The target was the HigA family addiction module antidote protein.

Target sequence: MNPTASRIHPGIILRTEFFEPMAITQLAAAKATGIPQSRLSEILAGRRSITPDTAARLGRYFRVDPRNWLNLQVAFDLWKLEQASGRQLNRDVKPLVAA

Starting nanobody sequence: QVQLVESGGRLVQTGGSLRLSCAASGDTFSINRMGWFRQAPGKEREFVAAITGLFDKRYYADSVAGRFTISRDNAKNTVALQMNSLKPEDTAIYYCAAAYVGRRLREYDYWGQGTQVTVSS

Computed backbone of the complex, before any changes:
Amino acid sequence: MNPTASRIHPGIILRTEFFEPMAITQLAAAKATGIPQSRLSEILAGRRSITPDTAARLGRYFRVDPRNWLNLQVAFDLWKLEQASGRQLNRDVKPLVAA
Amino acid sequence: QVQLVESGGRLVQTGGSLRLSCAASGDTFSINRMGWFRQAPGKEREFVAAITGLFDKRYYADSVAGRFTISRDNAKNTVALQMNSLKPEDTAIYYCAAAYVGRRLREYDYWGQGTQVTVSS
């Protein structure tokens, strides 16, 4: 995964790489995909996660593999978790010793 | 730091074809989108084409759509621009550019030095 991509909400990437360059309005995309416009707005603002259903709809609409959206979401979620709880996780969980 | 080196610019006749290449080196893992811009004498630099790494999306300026094709080889960190049906209006210095994730289509963080393409009538 591109290391700068893991720090950026996938909704921001969706906005800057698809909506803006293609001049697609949120209303038009919501109508075409069946994603509620309020949900799409929150995703594009970086406030709401992309779910498998949303990824599947966006994948059909933009003709891209829906797993790409989900991989970006997972990477962002893990980065966010690391920022919030990484030190605590290091204290709570030690690596398995192989020998 | 990313370095971009263009190659392939030369003199060609109207109706001819030419392939430009751009090699990226350095910290290329952070690069998402690569693209091509061009600048003719006395004109502003203009967008030609771009390809993203995350979604393999290709975008073209209206003036080159259907004639130019952008492609990318991630294993070699190169991007190419196949230019067909060349016209005198395509004469320009062609610049390779690269952008981090999250940049808008015409925003780029790194630029090459350019390669001259000249299309004779």

All structures and effects on binding were computed rather than measured.

The first trial applied F29S+D56G+K57L to the binder. F29 in CDR1 had lain against target P3 and made a backbone hydrogen bond to target N2; in CDR2, D56 had no lasting contact and K57 rested on target F18. The substitutions were predicted to help binding and became the running best. S29 kept the backbone bond, L57 covered target E17 and F18, and binder V101 reached target T4. Leucine plausibly suited the aromatic surface better than lysine, although its contribution was not isolated.

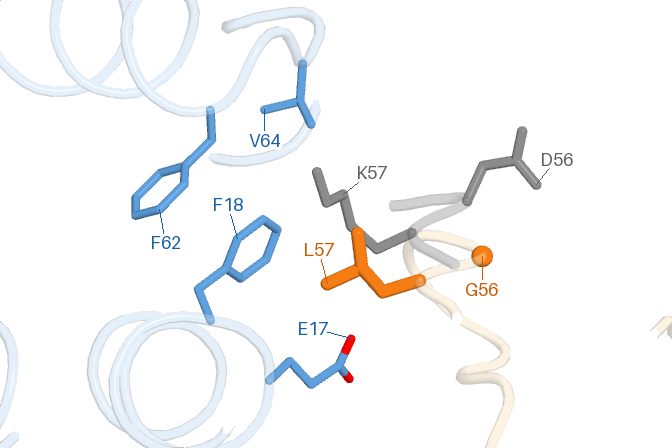
K57L and D56G near target E17, F18, F62 and V64, with old side chains gray, new ones orange and target residues blue. Only one of the repeated predictions is pictured each time, with dashes for its possible hydrogen bonds; the discussion ignores those that don't recur across predictions.

In trial 2, S29F+R104S changed S29, backbone-bonded to target N2, and a CDR3 arginine that formed a salt bridge with target E20 close to the like-charged target R15. The computed verdict was detrimental, and the pair was dropped. F29 regained target P3, S104 hydrogen-bonded to target E20, and binder V101 lost target T4. Either the shorter side chain at 104 or the returning phenylalanine could have been responsible.

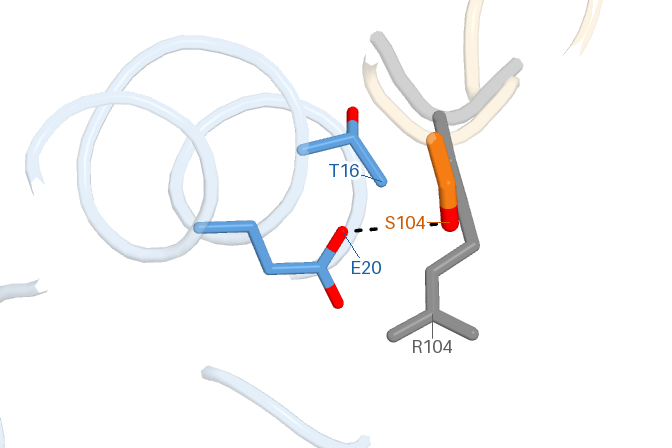
R104S near target T16 and E20.

Trial 3 introduced T52I+F55A+L105Y. T52 had hydrogen-bonded to target E17, F55 sat among target F18, V64, N68, W69 and L72, and L105 touched target P21. The variant showed a large loss of predicted affinity and was discarded. It could not be placed reliably on the target. Removing a ring from a mostly hydrophobic patch was a plausible cause, as was losing the hydroxyl at 52.

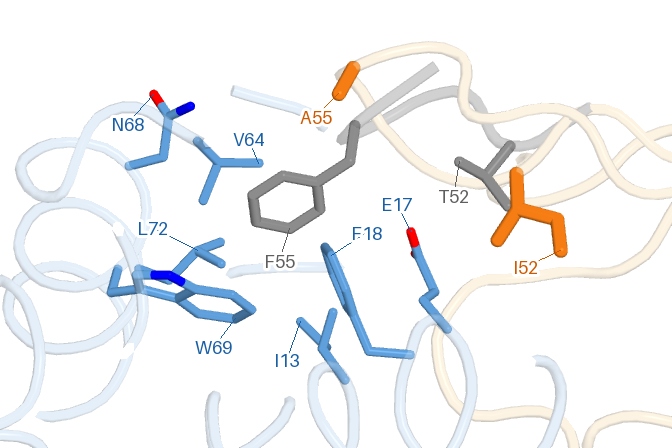
F55A and T52I laid onto the earlier design's pose, near target E17, F18, V64, W69 and L72.

Trial 4 made T52S alone, where threonine had both pressed against and hydrogen-bonded to target E17. This rendered the binder more potent in the prediction and gave a new running best. Serine kept only the hydrogen bond, while binder R33 gained a salt bridge to target E17 and a bond to the backbone of target T16. Binder S30 also gained a backbone bond to target N2. Removing the methyl group probably made room for the arginine to engage the glutamate.

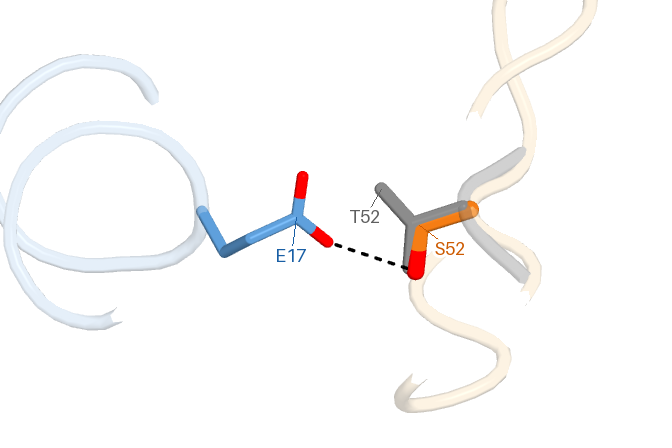
T52S beside target E17.

Trial 5 modelled S30T, at a CDR1 residue whose backbone bonded to target N2. It appeared to leave predicted binding about the same and was not retained. T30 kept the bond and added contact with target T4, which apparently contributed little.

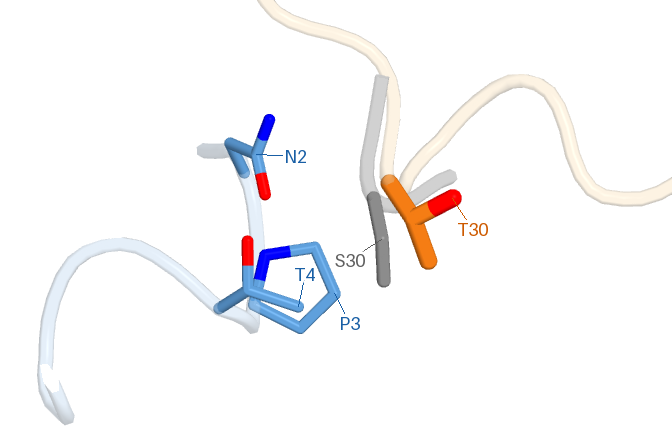
S30T near target N2, P3 and T4.

Trial 6 combined S29Q+R104L. S29 now only grazed target N2 and P3, and R104 still paired with target E20 near target R15. The substitutions were predicted to help binding and were carried forward. Q29 remained marginal, L104 lay against target E20, and binder L105 gained a backbone hydrogen bond to that glutamate, although binder Y59 lost some contact with target E17. Position 104 was the likelier contributor: leucine may have relieved charge repulsion while offering packing that serine could not.

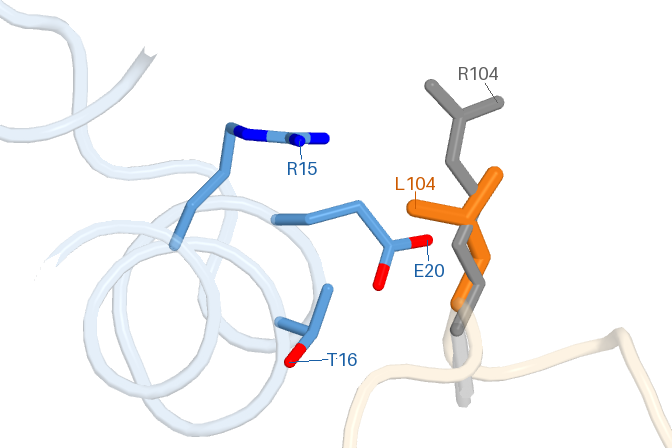
R104L near target R15, T16 and E20.

Trial 7 tested Y59L+V101M. Y59 in CDR2 had bonded to the backbone of target E17 and leaned on target P21, while V101 in CDR3 met target N2, A5, I8 and I13. The computed verdict was strongly detrimental, and the running best stood. L59 kept only the proline contact, and M101 lost target N2. Binder L54 shifted from target A5 and I13 to target L72, and binder L57 lost target E17. Either the missing aromatic ring or the longer methionine may have disturbed the fit.

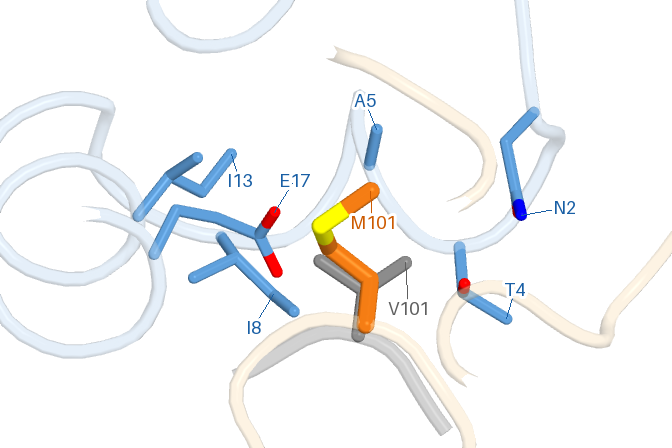
V101M near target N2, A5, I8 and I13.

In trial 8, F55Y+Y59F altered F55, which touched target E17, F18, V64, W69 and L72, and Y59, which engaged target E17 and P21. Predicted affinity was roughly at parity, and the variant was not adopted. Y55 hydrogen-bonded to target N68 and W69 but left target L72, while F59 lost its hydrogen bond and covered target P21 and M22. Binder L54 and L57 lost the same contacts as in trial 7. The rings seemed to matter more than the hydroxyls, unless opposing effects cancelled.

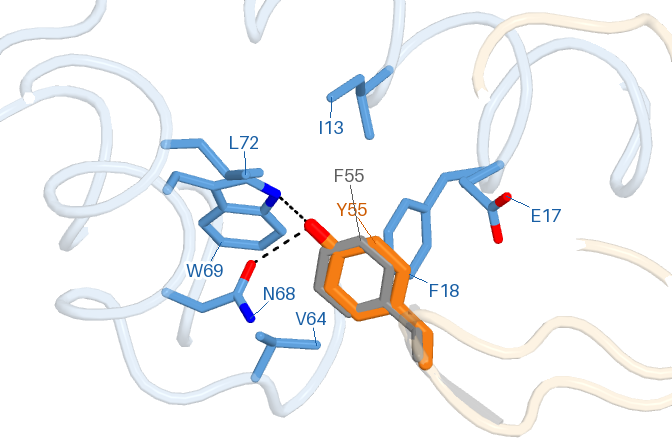
F55Y among target F18, V64, N68, W69 and L72.

Trial 9 introduced L57R+Y59L+G102R. L57 had covered target E17, F18 and M22, Y59 engaged target E17 and P21, and G102 lightly brushed target I8, I12 and T16. The set rendered the modelled binder far less potent and was rejected. No dependable complex emerged. Bulky, charged arginines may have been poorly accommodated beside these largely nonpolar residues, and the ring at 59 was again absent.

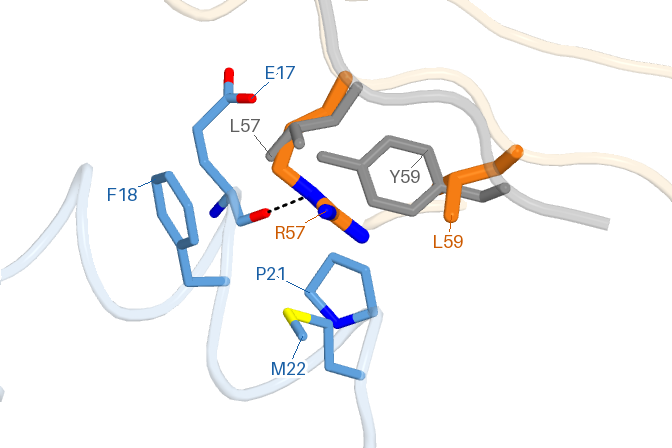
L57R and Y59L near target E17, F18, P21 and M22.

Trial 10 modelled S30R+L105V. S30 had a backbone bond to target N2, and L105 had one to target E20 while resting on target P21. The pair appeared to impair predicted binding severely and was set aside. All those contacts persisted, V105 also packed against target E20, and binder Q29 gained a backbone bond to target N2. The contacts did not explain the result.

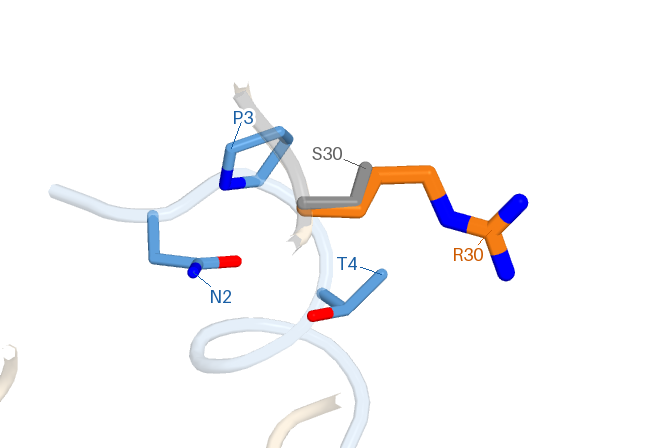
S30R near target N2, P3 and T4.

Trial 11 applied S30L+S52R+L57F. The serines had bonded to target N2 and E17, respectively, and L57 lay over target E17, F18 and M22. The substitutions were predicted to hurt binding greatly and were not kept. The binder's placement became uncertain. All three side chains had grown, but crowding at 52 was a likely cause, given the earlier preference for serine over threonine.

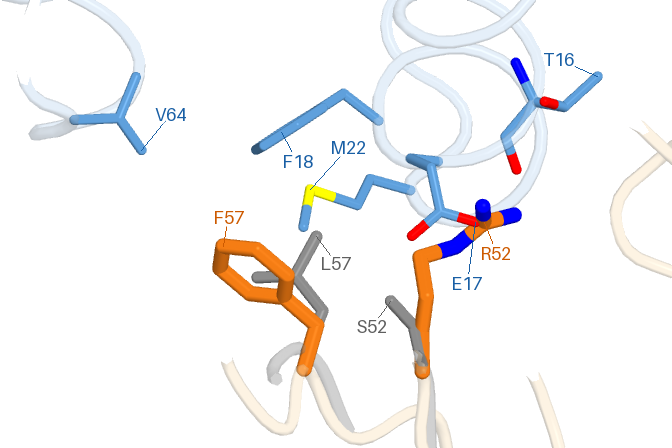
L57F and S52R laid onto the earlier design's pose, near target T16, E17, F18 and M22.

In trial 12, S52K alone replaced the serine that hydrogen-bonded to target E17. The computed verdict was strongly detrimental, leaving the running best unchanged, and no reliable binding geometry was found. Although lysine can pair with glutamate, there was probably too little room here, and binder R33 already supplied a positive partner.

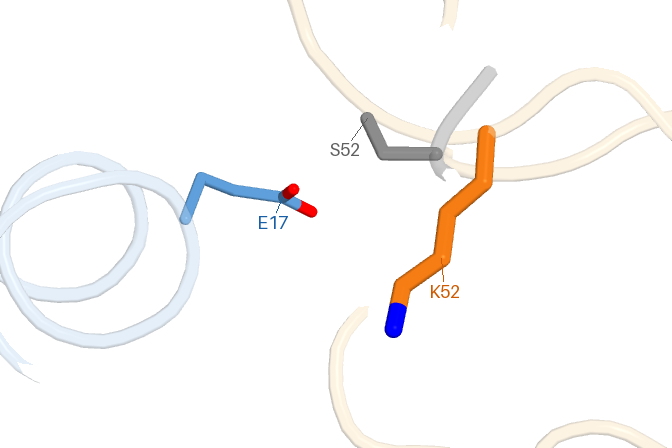
S52K beside target E17.

Trial 13 made L54F in CDR2, where leucine had touched target A5 and I13. The variant lost predicted affinity and was dropped. F54 lay against target L72 instead, and binder S30 lost its bond to target N2. The ring may have fitted the leucine's site poorly, although losing the leucine's contacts had carried no evident net cost in trial 8.

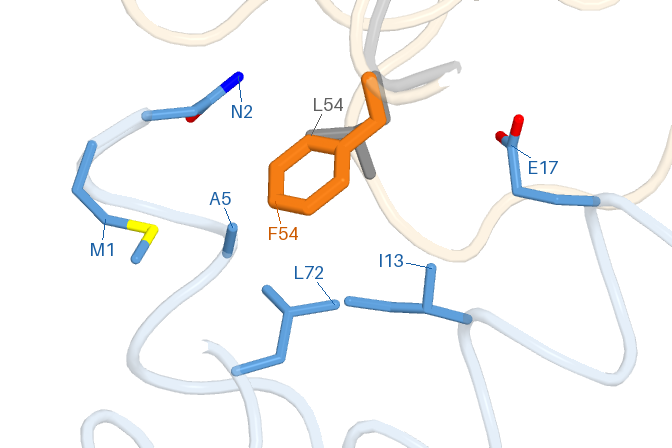
L54F near target N2, A5, I13 and L72.

Trial 14 combined R33L+G102S+R103H. R33 had engaged target E17 and the backbone of target T16, whereas G102 only skimmed target I8, I12 and T16, and R103 barely reached target T16. The set rendered the modelled binder far less potent and was discarded. The complex could not be predicted with confidence. Loss of the R33 salt bridge was the most obvious explanation, though the CDR3 substitutions could have contributed.

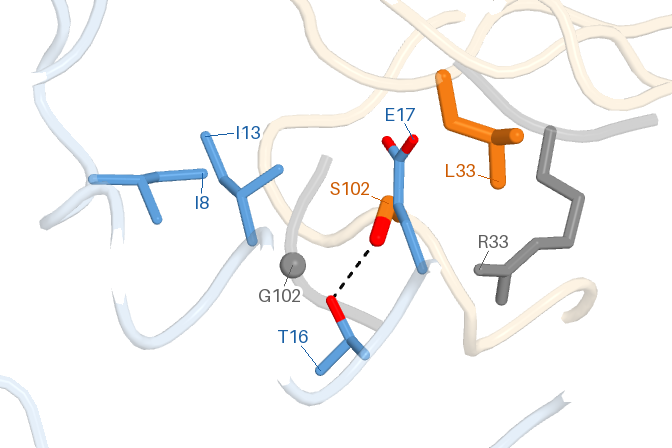
G102S and R33L near target I8, I13, T16 and E17.

Trial 15 modelled Q29F+S52T+L104R, restoring three starting residues. Q29 had grazed target N2 and P3, S52 bonded to target E17, and L104 rested on target E20. The combination appeared to impair predicted binding severely and was rejected. F29 recovered its original contacts, and R104 its salt bridge beside the repelling target R15. T52 again pressed on target E17, while binder R33 lost both its polar interactions, supporting the inference that the methyl group obstructed them.

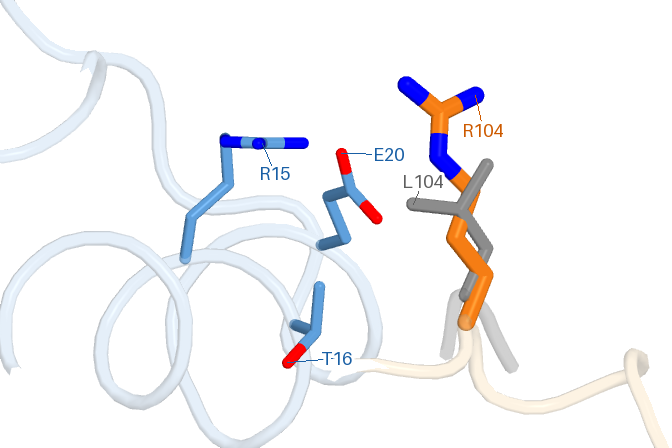
L104R near target R15, T16 and E20.

Trial 16 introduced L54P+Y59R+L105A. L54 had touched target A5 and I13, Y59 target E17 and P21, and L105 target E20 and P21. The substitutions were predicted to hurt binding greatly and were not retained. No trustworthy complex was obtained. Proline may have distorted CDR2, while the other changes removed the nonpolar groups around target P21.

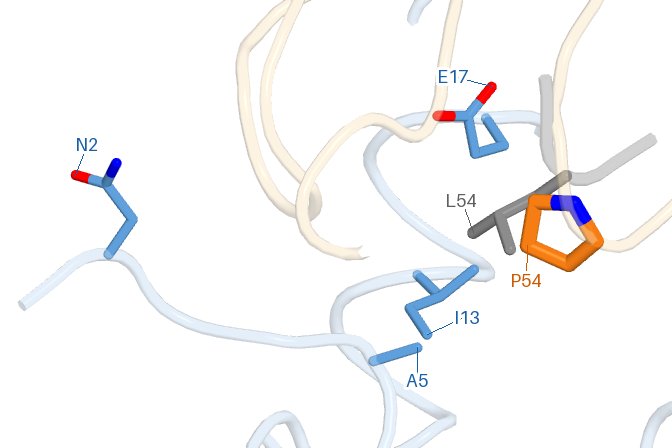
L54P near target N2, A5, I13 and E17.

The best design overall came from trial 6 and carried F29Q+T52S+D56G+K57L+R104L relative to the start. Its interface was confidently modelled, and its predicted binding was far better than that of the starting nanobody.

Final sequence: QVQLVESGGRLVQTGGSLRLSCAASGDTQSINRMGWFRQAPGKEREFVAAISGLFGLRYYADSVAGRFTISRDNAKNTVALQMNSLKPEDTAIYYCAAAYVGRLLREYDYWGQGTQVTVSS

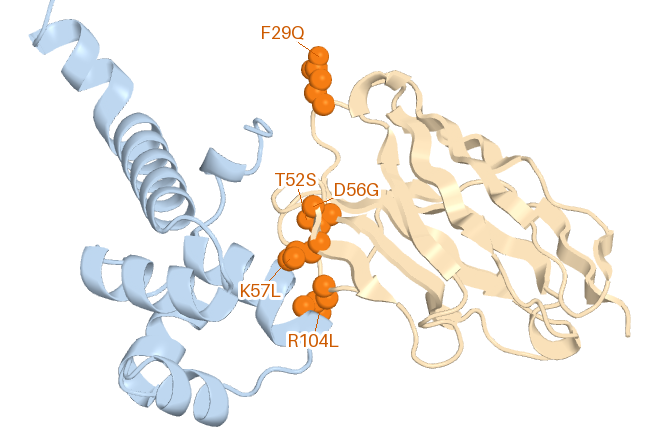
The whole final complex, with the target pale blue, the binder pale orange and side chains that differ from the start as orange spheres.

Taken together, the predictions favored a polar cluster around target E17, formed by binder N32, R33 and S52. The clearest preference was for a small hydroxyl side chain at 52, where serine surpassed threonine and lysine fared far worse. Around this cluster they favored hydrophobic coverage: an aromatic residue at 55 against target F18, V64 and W69, another at 59 beside target P21, and leucine rather than phenylalanine at 54. Evidence from combined substitutions, and therefore less certain, supported binder L57 over target F18, binder V101 against target A5, I8 and I13, and binder L104 and L105 along target E20 and P21. The predictions disfavored bulk at 52 and, more tentatively, removal of R33 or either aromatic ring, and a positive charge at 104 near target R15, even when it formed a salt bridge.